This is a nanobody (VHH, 122 residues) modelled against an SMI1/KNR4 family protein from Streptomyces. Both chains are numbered sequentially from their first residue as shown, so the nanobody numbers are not Kabat or IMGT numbers.

Target sequence: MSPTDHPQKHAARPSLHFPSTAAAIRAAIRPHRDALAAELDADPHTPALTPEEAAEEEALIARIEAGEGTPEVFVRCFSDKGTGWMKTATITAGIRIDDYLFEAATPVHFGPVRCRPTEKPHQTIKRHIWRVSRSRSMLVVEPDVSVVWYDDPRP

Starting nanobody: QVQLAESGGGLVQAGGSLRLSCAASGRTDRISFLGWFRQAPGKERDFVAGIIVSDGSTYYADSVKGRFTITRDNYKNTLYLQMDSLKPEDTAVYYCKGEVRMGIKYLFKEVWGQGTLVTVSS

A model of the two together, with the target as the first chain:
Amino acid sequence: MSPTDHPQKHAARPSLHFPSTAAAIRAAIRPHRDALAAELDADPHTPALTPEEAAEEEALIARIEAGEGTPEVFVRCFSDKGTGWMKTATITAGIRIDDYLFEAATPVHFGPVRCRPTEKPHQTIKRHIWRVSRSRSMLVVEPDVSVVWYDDPRP
Amino acid sequence: QVQLAESGGGLVQAGGSLRLSCAASGRTDRISFLGWFRQAPGKERDFVAGIIVSDGSTYYADSVKGRFTITRDNYKNTLYLQMDSLKPEDTAVYYCKGEVRMGIKYLFKEVWGQGTLVTVSS
């Protein structure tokens, strides 16, 4: 069974000790692609890559493995679609290369966290994800990895 | 490859309306997401509204819900943003963003338009 066959549990406590070294992110690109490709091959609604697309993808991954591209942690923040009181983030890591974004891991969820609907989601998430005297819920990112925050209400 | 071209920006008084257009051309069959973002001077670029192409689901920033409506004309490959009840805080350069799938869903290319300025005077 593919990793995407596991529904995200509502009560899950996602790991926020998300190891994010440039080397670890870079090393995870190909295994993550391979796992997702196996899932997509089983999905009859997803068109196969053309030979040109496959060659382009492989060339980009080879460049990533050779050290090109910018390692980043992506924190996509959003409010619940209804009231806006609950803020959530999906967190993953990847490599930005040329105009492309390669994910290195299945996104994990942080939250939900309650805050006023008028506060921007990333402000709320940033305050809570870094704010811990105990560190068990902190996002751990090494200095050579950028953290990119953006508000995008897509779940 | 995909190109996006925005139009429809301009000067409007508070309480007024404006309709932005984003024409998509090129390899549009791989577009998985189309949306609007905006950037006011000295501010971060913020999400405004977006459509997931596969199921037509729409999403809005809290600050524009009820005032802005995003729609897509599949025949013309054009994304629209109807902006009603405009406020001075809506003043920004509005950018169209496309996410273009390169086969596997985790791999996508971001495509941005040139931006169109919306100024809302009080």

In the starting pose, the binder's CDR3 did most of the work. Its F108 and E110 paired backbone to backbone with the target's L101 and D99, so that the loop ran alongside a target strand. Around that pairing, the binder's I104, Y106 and L107 reached toward target helix residues such as R33, L36 and E57, while M102 and K109 lay against Y100. A second patch formed at the target's C-terminal end, where the binder's F33, F47, I52 and Y59 gathered around D152, P153, R154 and P155, and E99 made a salt bridge with R154. At the edges, binder R27 and R30 paired with target E53, and D46 with K120.

Structures and outcomes here are all computed: every effect is a structure prediction model's judgement of the interface, and none has been tested in the lab. Each mutant was compared with the incumbent, meaning the best design up to that point.

## Mutant 1: F33Y

The first substitution was F to Y at position 33, in CDR1. F33 packed against the target's R154. Within the binder, this change was predicted to decrease affinity for the target, by a plain margin, so the starting design stayed the incumbent. The model gave no reliable placement for Y33, so the contacts don't explain the drop. The only addition is a hydroxyl, and one possibility is that this polar group was poorly accommodated there.

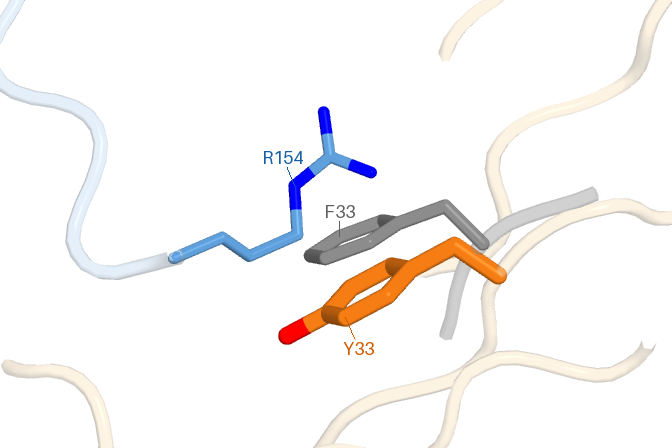
F33Y close-up with the target's R154; the old side chain is gray, the new one orange and the target's residues blue. Each close-up shows one of several predicted models, with close polar atoms joined by dashes; the text follows the consensus of the predictions, so the two can differ.

## Mutant 2: I104M

Next came I to M at position 104, in CDR3. I104 sat against R33, A37 and L40 on the target. The prediction put this binder on par with the incumbent, which was kept. M104 shifted its packing to L40 and T46. Both side chains are nonpolar and similar in bulk, which may be why the swap was tolerated.

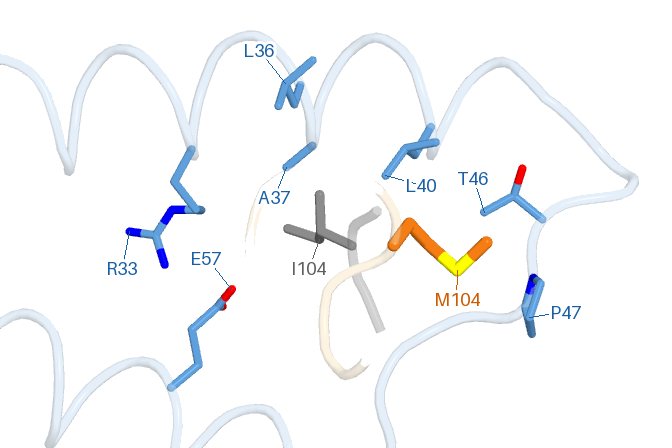
I104M close-up, with target residues including R33, A37, L40 and T46.

## Mutant 3: Y59D

This one was Y to D at position 59, in CDR2, where the tyrosine lay across the target's P153, R154 and P155. When compared with the incumbent, Y59D was predicted to produce far looser binding, and it was dropped. D59 had no dependable position in the model. The likely reason is the loss of a broad aromatic surface against that patch, which a small charged side chain can't replace, even with R154 nearby.

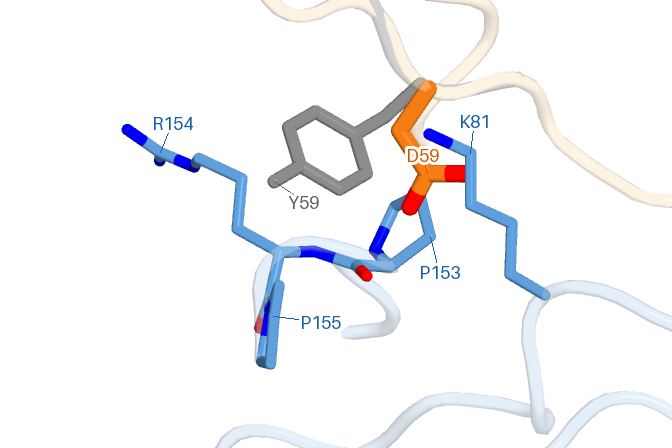
Y59D close-up, with the variant laid onto the earlier design's pose and the target's K81, P153, R154 and P155 drawn.

## Mutant 4: E110Q

Here E became Q at position 110, in CDR3. E110 made a salt bridge with the target's R96 and a backbone pairing with D99. Within the binder, this change was predicted to increase affinity for the target by a large margin, so E110Q became the new incumbent.

Q110 kept the backbone pairing, swapped the salt bridge for a hydrogen bond to R96, and also packed on L101. Giving up a salt bridge would not normally suggest a gain. One plausible reason is that removing a negative charge close to the acidic D99 eased some repulsion.

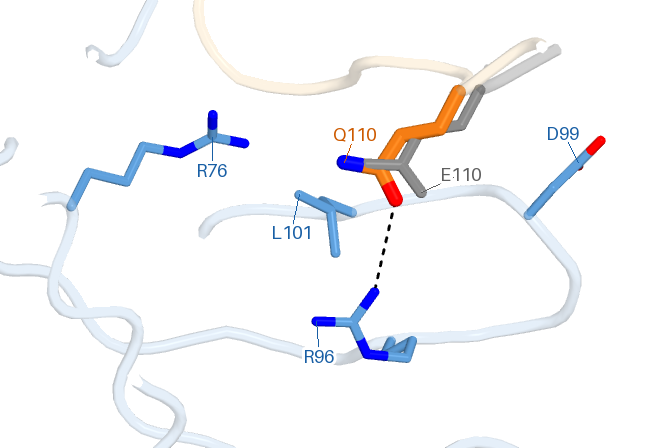
E110Q close-up, with the target's R76, R96, D99 and L101.

## Mutant 5: M102R

On the E110Q background, M was changed to R at position 102, in CDR3. M102 packed on the target's Y100. This binder was likely much looser than the incumbent, according to the prediction, and went no further. The model could not place R102 with confidence. Swapping a nonpolar side chain for a charged one beside an aromatic ring probably cost packing, and the acidic residues nearby did not make up for it.

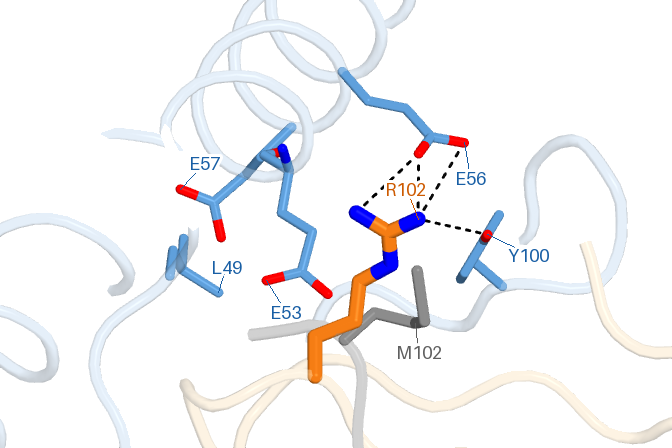
M102R close-up, with the target's L49, E53, E56, E57 and Y100.

## Mutant 6: Y106G

This substitution was Y to G at position 106, in CDR3. In the incumbent, Y106 packed on the target's R33, L36, E57 and F102, hydrogen-bonded to E57, and paired backbone to backbone with E103. When compared with the incumbent, Y106G was predicted to produce tighter binding, a plain gain, and it was carried forward together with E110Q.

G106 lost every side-chain contact but kept the pairing with E103. Its neighbors changed too: I104 now packed on H32 and E57, and the backbone of G103 hydrogen-bonded to E57. A reasonable inference is that removing the bulky ring gave those neighbors room to settle closer.

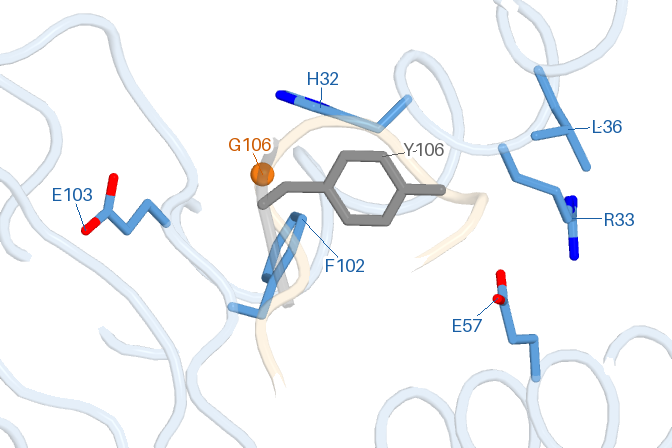
Y106G close-up, with the target's H32, R33, L36, E57, F102 and E103.

## Mutant 7: R27L

With both changes in place, R was replaced by L at position 27, in CDR1. R27 formed a salt bridge with the target's E53. Within the binder, this change was predicted not to alter affinity for the target noticeably, and the incumbent stayed. L27 kept only a marginal contact with E53. That salt bridge may simply have contributed little.

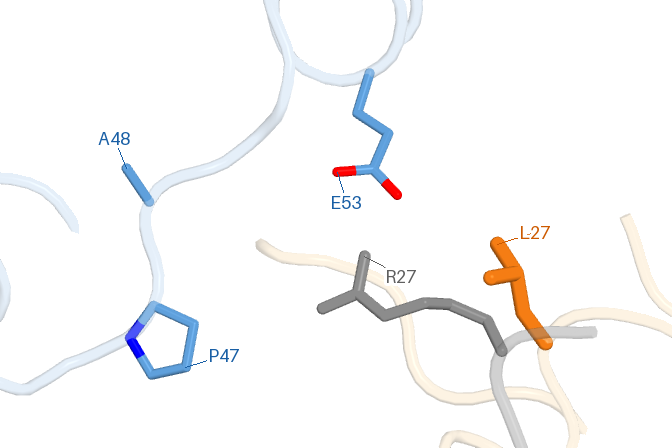
R27L close-up, with the target's P47, A48 and E53.

## Mutant 8: L107V

L became V at position 107, in CDR3, where the leucine packed on the target's L60, Y100 and F102. The resulting binder was likely far looser than the incumbent, as modelled, and was rejected. V107 touched only F102, and the G103 backbone hydrogen bond to E57 disappeared. Valine is shorter, so it probably left part of this nonpolar site unfilled.

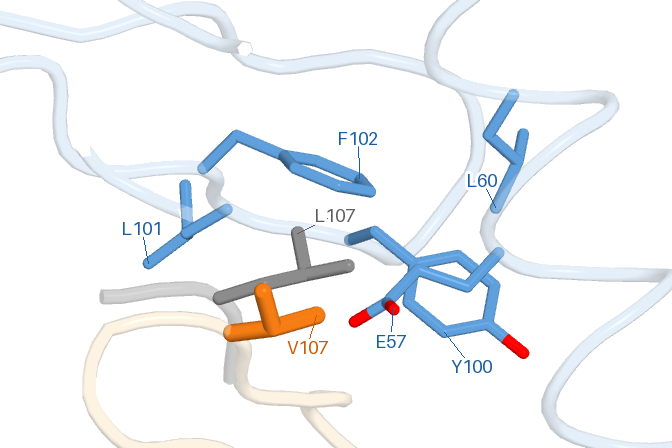
L107V close-up, with the target's E57, L60, Y100, L101 and F102.

## Mutant 9: L107F

The same position was then tried with F in place of L107, which still packed on L60, Y100 and F102. When compared with the incumbent, L107F was predicted to produce looser binding, by a plain rather than large margin. The incumbent held.

F107 found plenty to touch (R33, E57, I61 and F102), and M102 gained contacts as well. But I104 lost H32 and E57, and G103 lost its hydrogen bond. The larger ring may have displaced its neighbors.

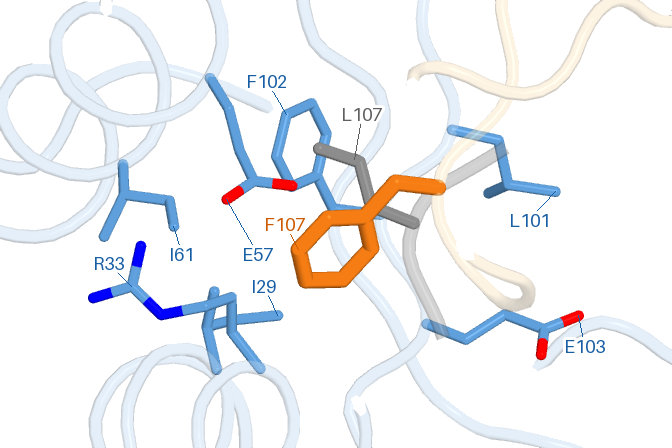
L107F close-up, with target residues including R33, E57, I61 and F102.

## Mutant 10: I104N

Back at position 104, I was changed to N. In the incumbent, I104 packed on the target's H32, R33, E57 and I61, and its backbone hydrogen-bonded to E57. Within the binder, this change was predicted to decrease affinity for the target severely, and it was discarded. N104 packed only on L40 and hydrogen-bonded to E57, while contacts from G103, K105 and Q110 were lost. A polar side chain is likely a poor substitute for isoleucine's nonpolar packing.

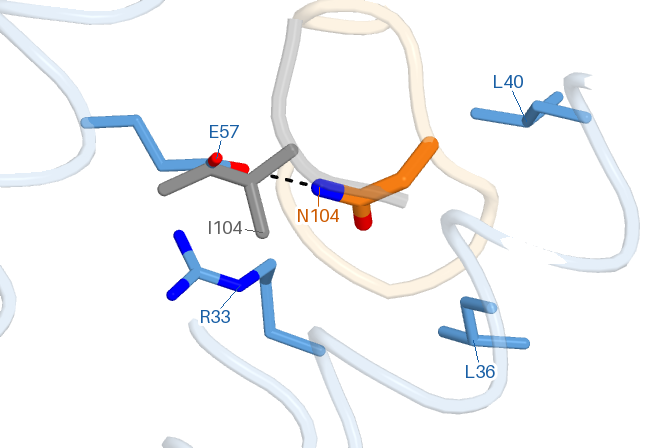
I104N close-up, with the old binder laid onto the new pose and the target's R33, L36, L40 and E57 drawn.

## Mutant 11: T58Y

T was changed to Y at position 58, in CDR2. T58 only grazed the target's K81. The binder was likely on par with the incumbent, by prediction, so nothing changed. Y58 made no lasting contact with the target. The position seems to lie at the margin, where extra size finds nothing to pack against.

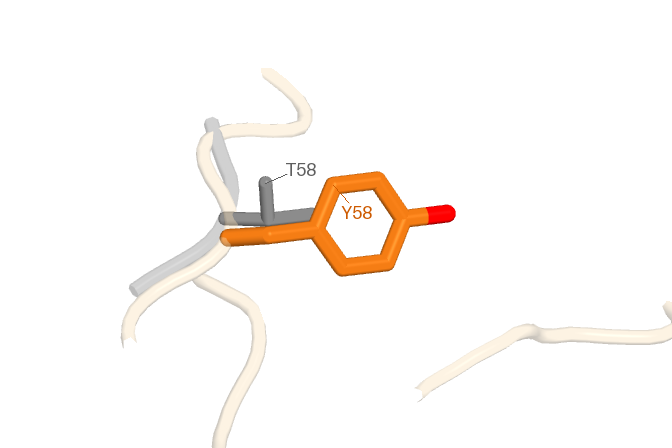
T58Y close-up, with no target residue close enough to be drawn.

## Mutant 12: K97I

K became I at position 97, in CDR3. The lysine side chain hydrogen-bonded to the target's backbone at R154 and P155. When compared with the incumbent, K97I was predicted to produce far looser binding, and it was dropped. I97 packed on Y150 instead, and Q110 lost its packing on D99. Isoleucine's side chain cannot hydrogen-bond, which probably accounts for much of the loss.

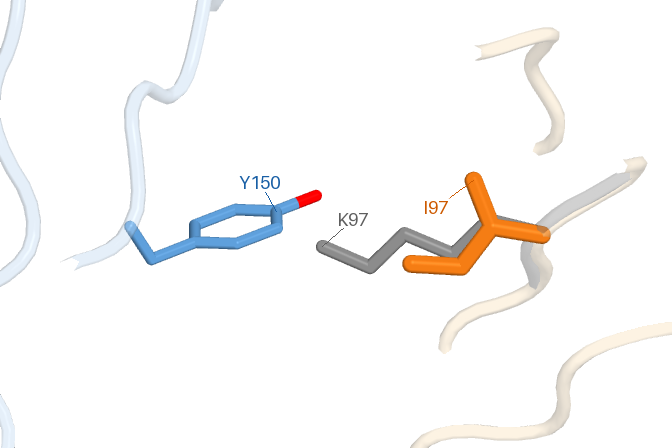
K97I close-up, with the old binder laid onto the new pose and the target's Y150 drawn.

## Mutant 13: I104Q

Position 104 came up again, this time I to Q, replacing the same packing on H32, R33, E57 and I61. Within the binder, this change was predicted to decrease affinity for the target by a large margin, leaving the incumbent in place. Q104 kept the backbone hydrogen bond to E57 and packed on R33, A37 and L40, but contacts from K65, G103 and K105 were lost. As with asparagine, polarity is the likely problem.

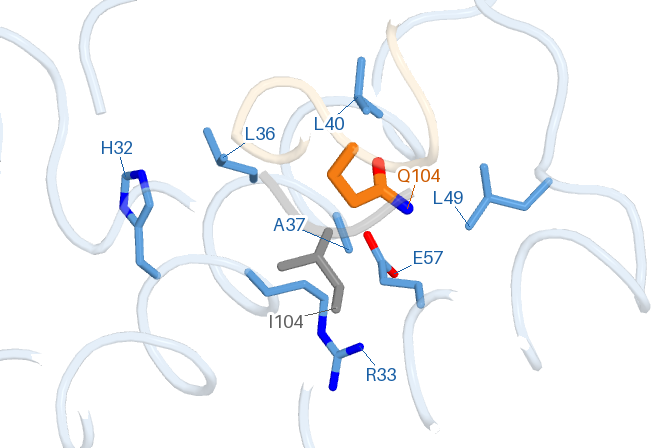
I104Q close-up, with target residues including H32, R33, A37, L40 and E57.

## Mutant 14: K109T

K was changed to T at position 109, in CDR3. K109 packed on the target's D99 and Y100. This binder was likely much looser than the incumbent, in the model's estimate, and was not kept. T109 could not be positioned reliably. Threonine is shorter and uncharged, so it probably gave up both reach and attraction to the acidic D99.

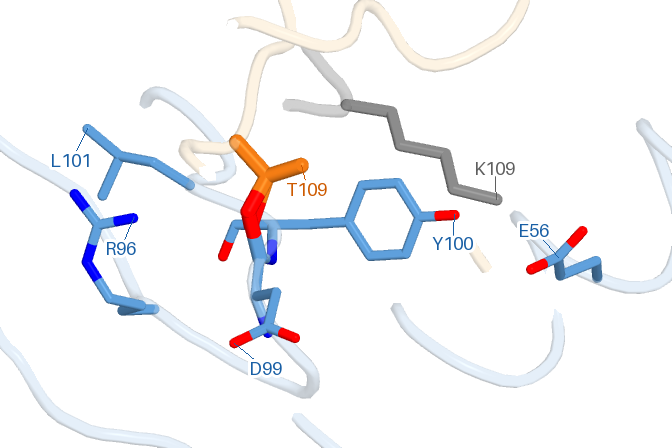
K109T close-up, with the target's E56, R96, D99, Y100 and L101.

## Mutant 15: L107W

Position 107 was next tried with W, again replacing a leucine packed on L60, Y100 and F102. When compared with the incumbent, L107W was predicted to produce far looser binding, so the leucine stayed. W107 packed on E57, Y100 and F102 and hydrogen-bonded to E57, yet I104 lost H32 and E57, and G103 lost its hydrogen bond. Tryptophan is probably too large here.

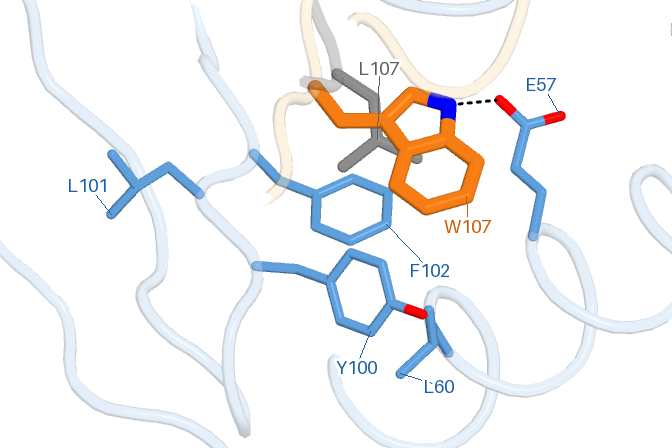
L107W close-up, with the target's E57, L60, Y100, L101 and F102.

## Mutant 16: Y59T

Y59 was revisited, now as Y to T. In the incumbent it packed on the target's F78 and P153. Within the binder, this change was predicted to decrease affinity for the target sharply, and the tyrosine was retained. T59 had no stable contact with the target, and F37 and K105 each lost one. Threonine has no ring and much less surface, which fits the drop seen with aspartate.

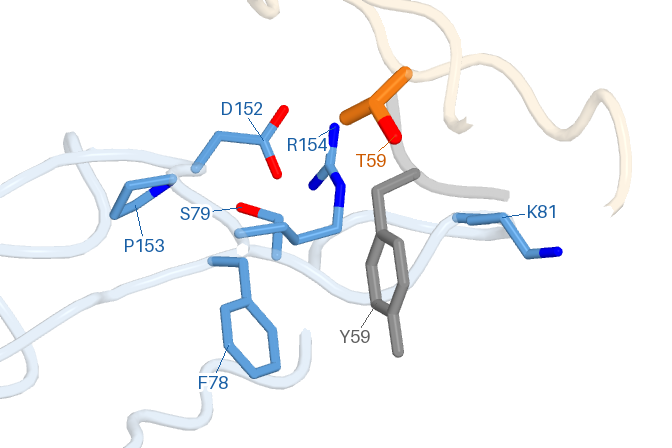
Y59T close-up, with target residues including F78, K81, P153 and R154.

## Mutant 17: G103A

G was changed to A at position 103, in CDR3, where the glycine's backbone hydrogen-bonded to the target's E57. The binder was likely far looser than the incumbent, on the model's reading, and was set aside. A103 had only faint contact with L49 and E57, the hydrogen bond was gone, and I104 lost H32 and I61. Even one added methyl may be too much in this spot.

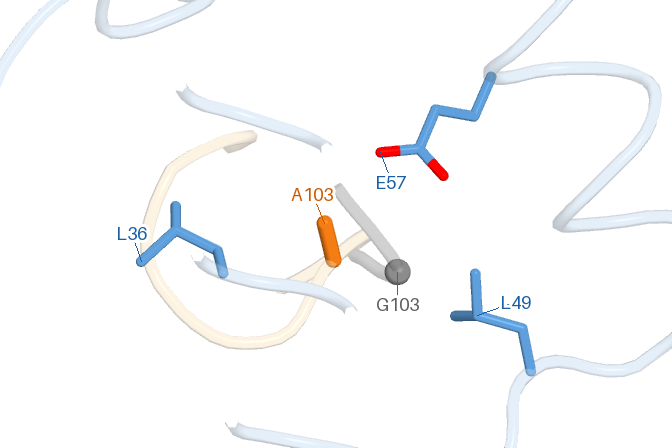
G103A close-up, with the target's L36, L49 and E57.

## The final design

The best design overall was the starting nanobody with E110Q and Y106G. It was predicted to bind far better than the start, with moderate confidence in the modelled interface.

Final nanobody: QVQLAESGGGLVQAGGSLRLSCAASGRTDRISFLGWFRQAPGKERDFVAGIIVSDGSTYYADSVKGRFTITRDNYKNTLYLQMDSLKPEDTAVYYCKGEVRMGIKGLFKQVWGQGTLVTVSS

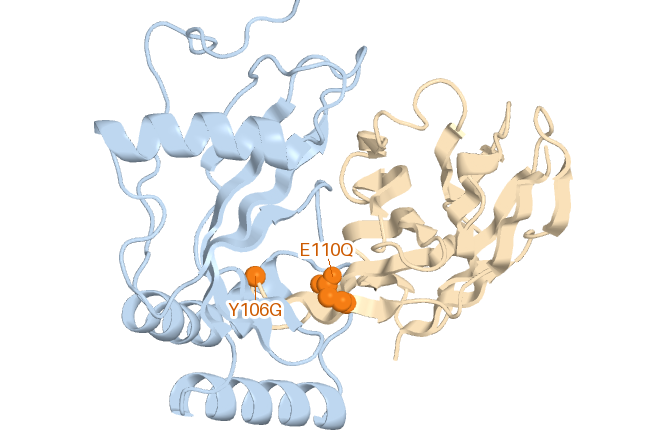
The whole final complex, with the target in pale blue, the binder in pale orange and the side chains that differ from the start as orange spheres.

## What this target wants from a binder

The predictions favor a CDR3 that lies along the target's D99 to E103 stretch and fills the neighboring nonpolar spots precisely. Position 107 wants leucine: valine, phenylalanine and tryptophan all fared worse, so both smaller and larger side chains are best avoided. Position 104 wants a nonpolar side chain. Asparagine and glutamine were strongly disfavored, while methionine matched isoleucine, though only in the starting background. Position 102 also favored nonpolar methionine over arginine.

Small residues matter where the loop is tight. Glycine was preferred at 103 over alanine, and at 106 over tyrosine, where backbone pairing survived without the side chain.

Charge needs care. At 110, neutral glutamine beat glutamate beside D99, even at the cost of a salt bridge. Lysine was favored at 109, near D99, and at 97, where it reaches the backbone of R154 and P155. Threonine and isoleucine, respectively, were poor replacements.

At the C-terminal patch, position 59 wants tyrosine's broad aromatic surface, not aspartate or threonine, and position 33 favored phenylalanine over tyrosine, for reasons the contacts leave open. Positions 27 and 58 tolerated the single change tried at each, so they look like poor places to seek large gains.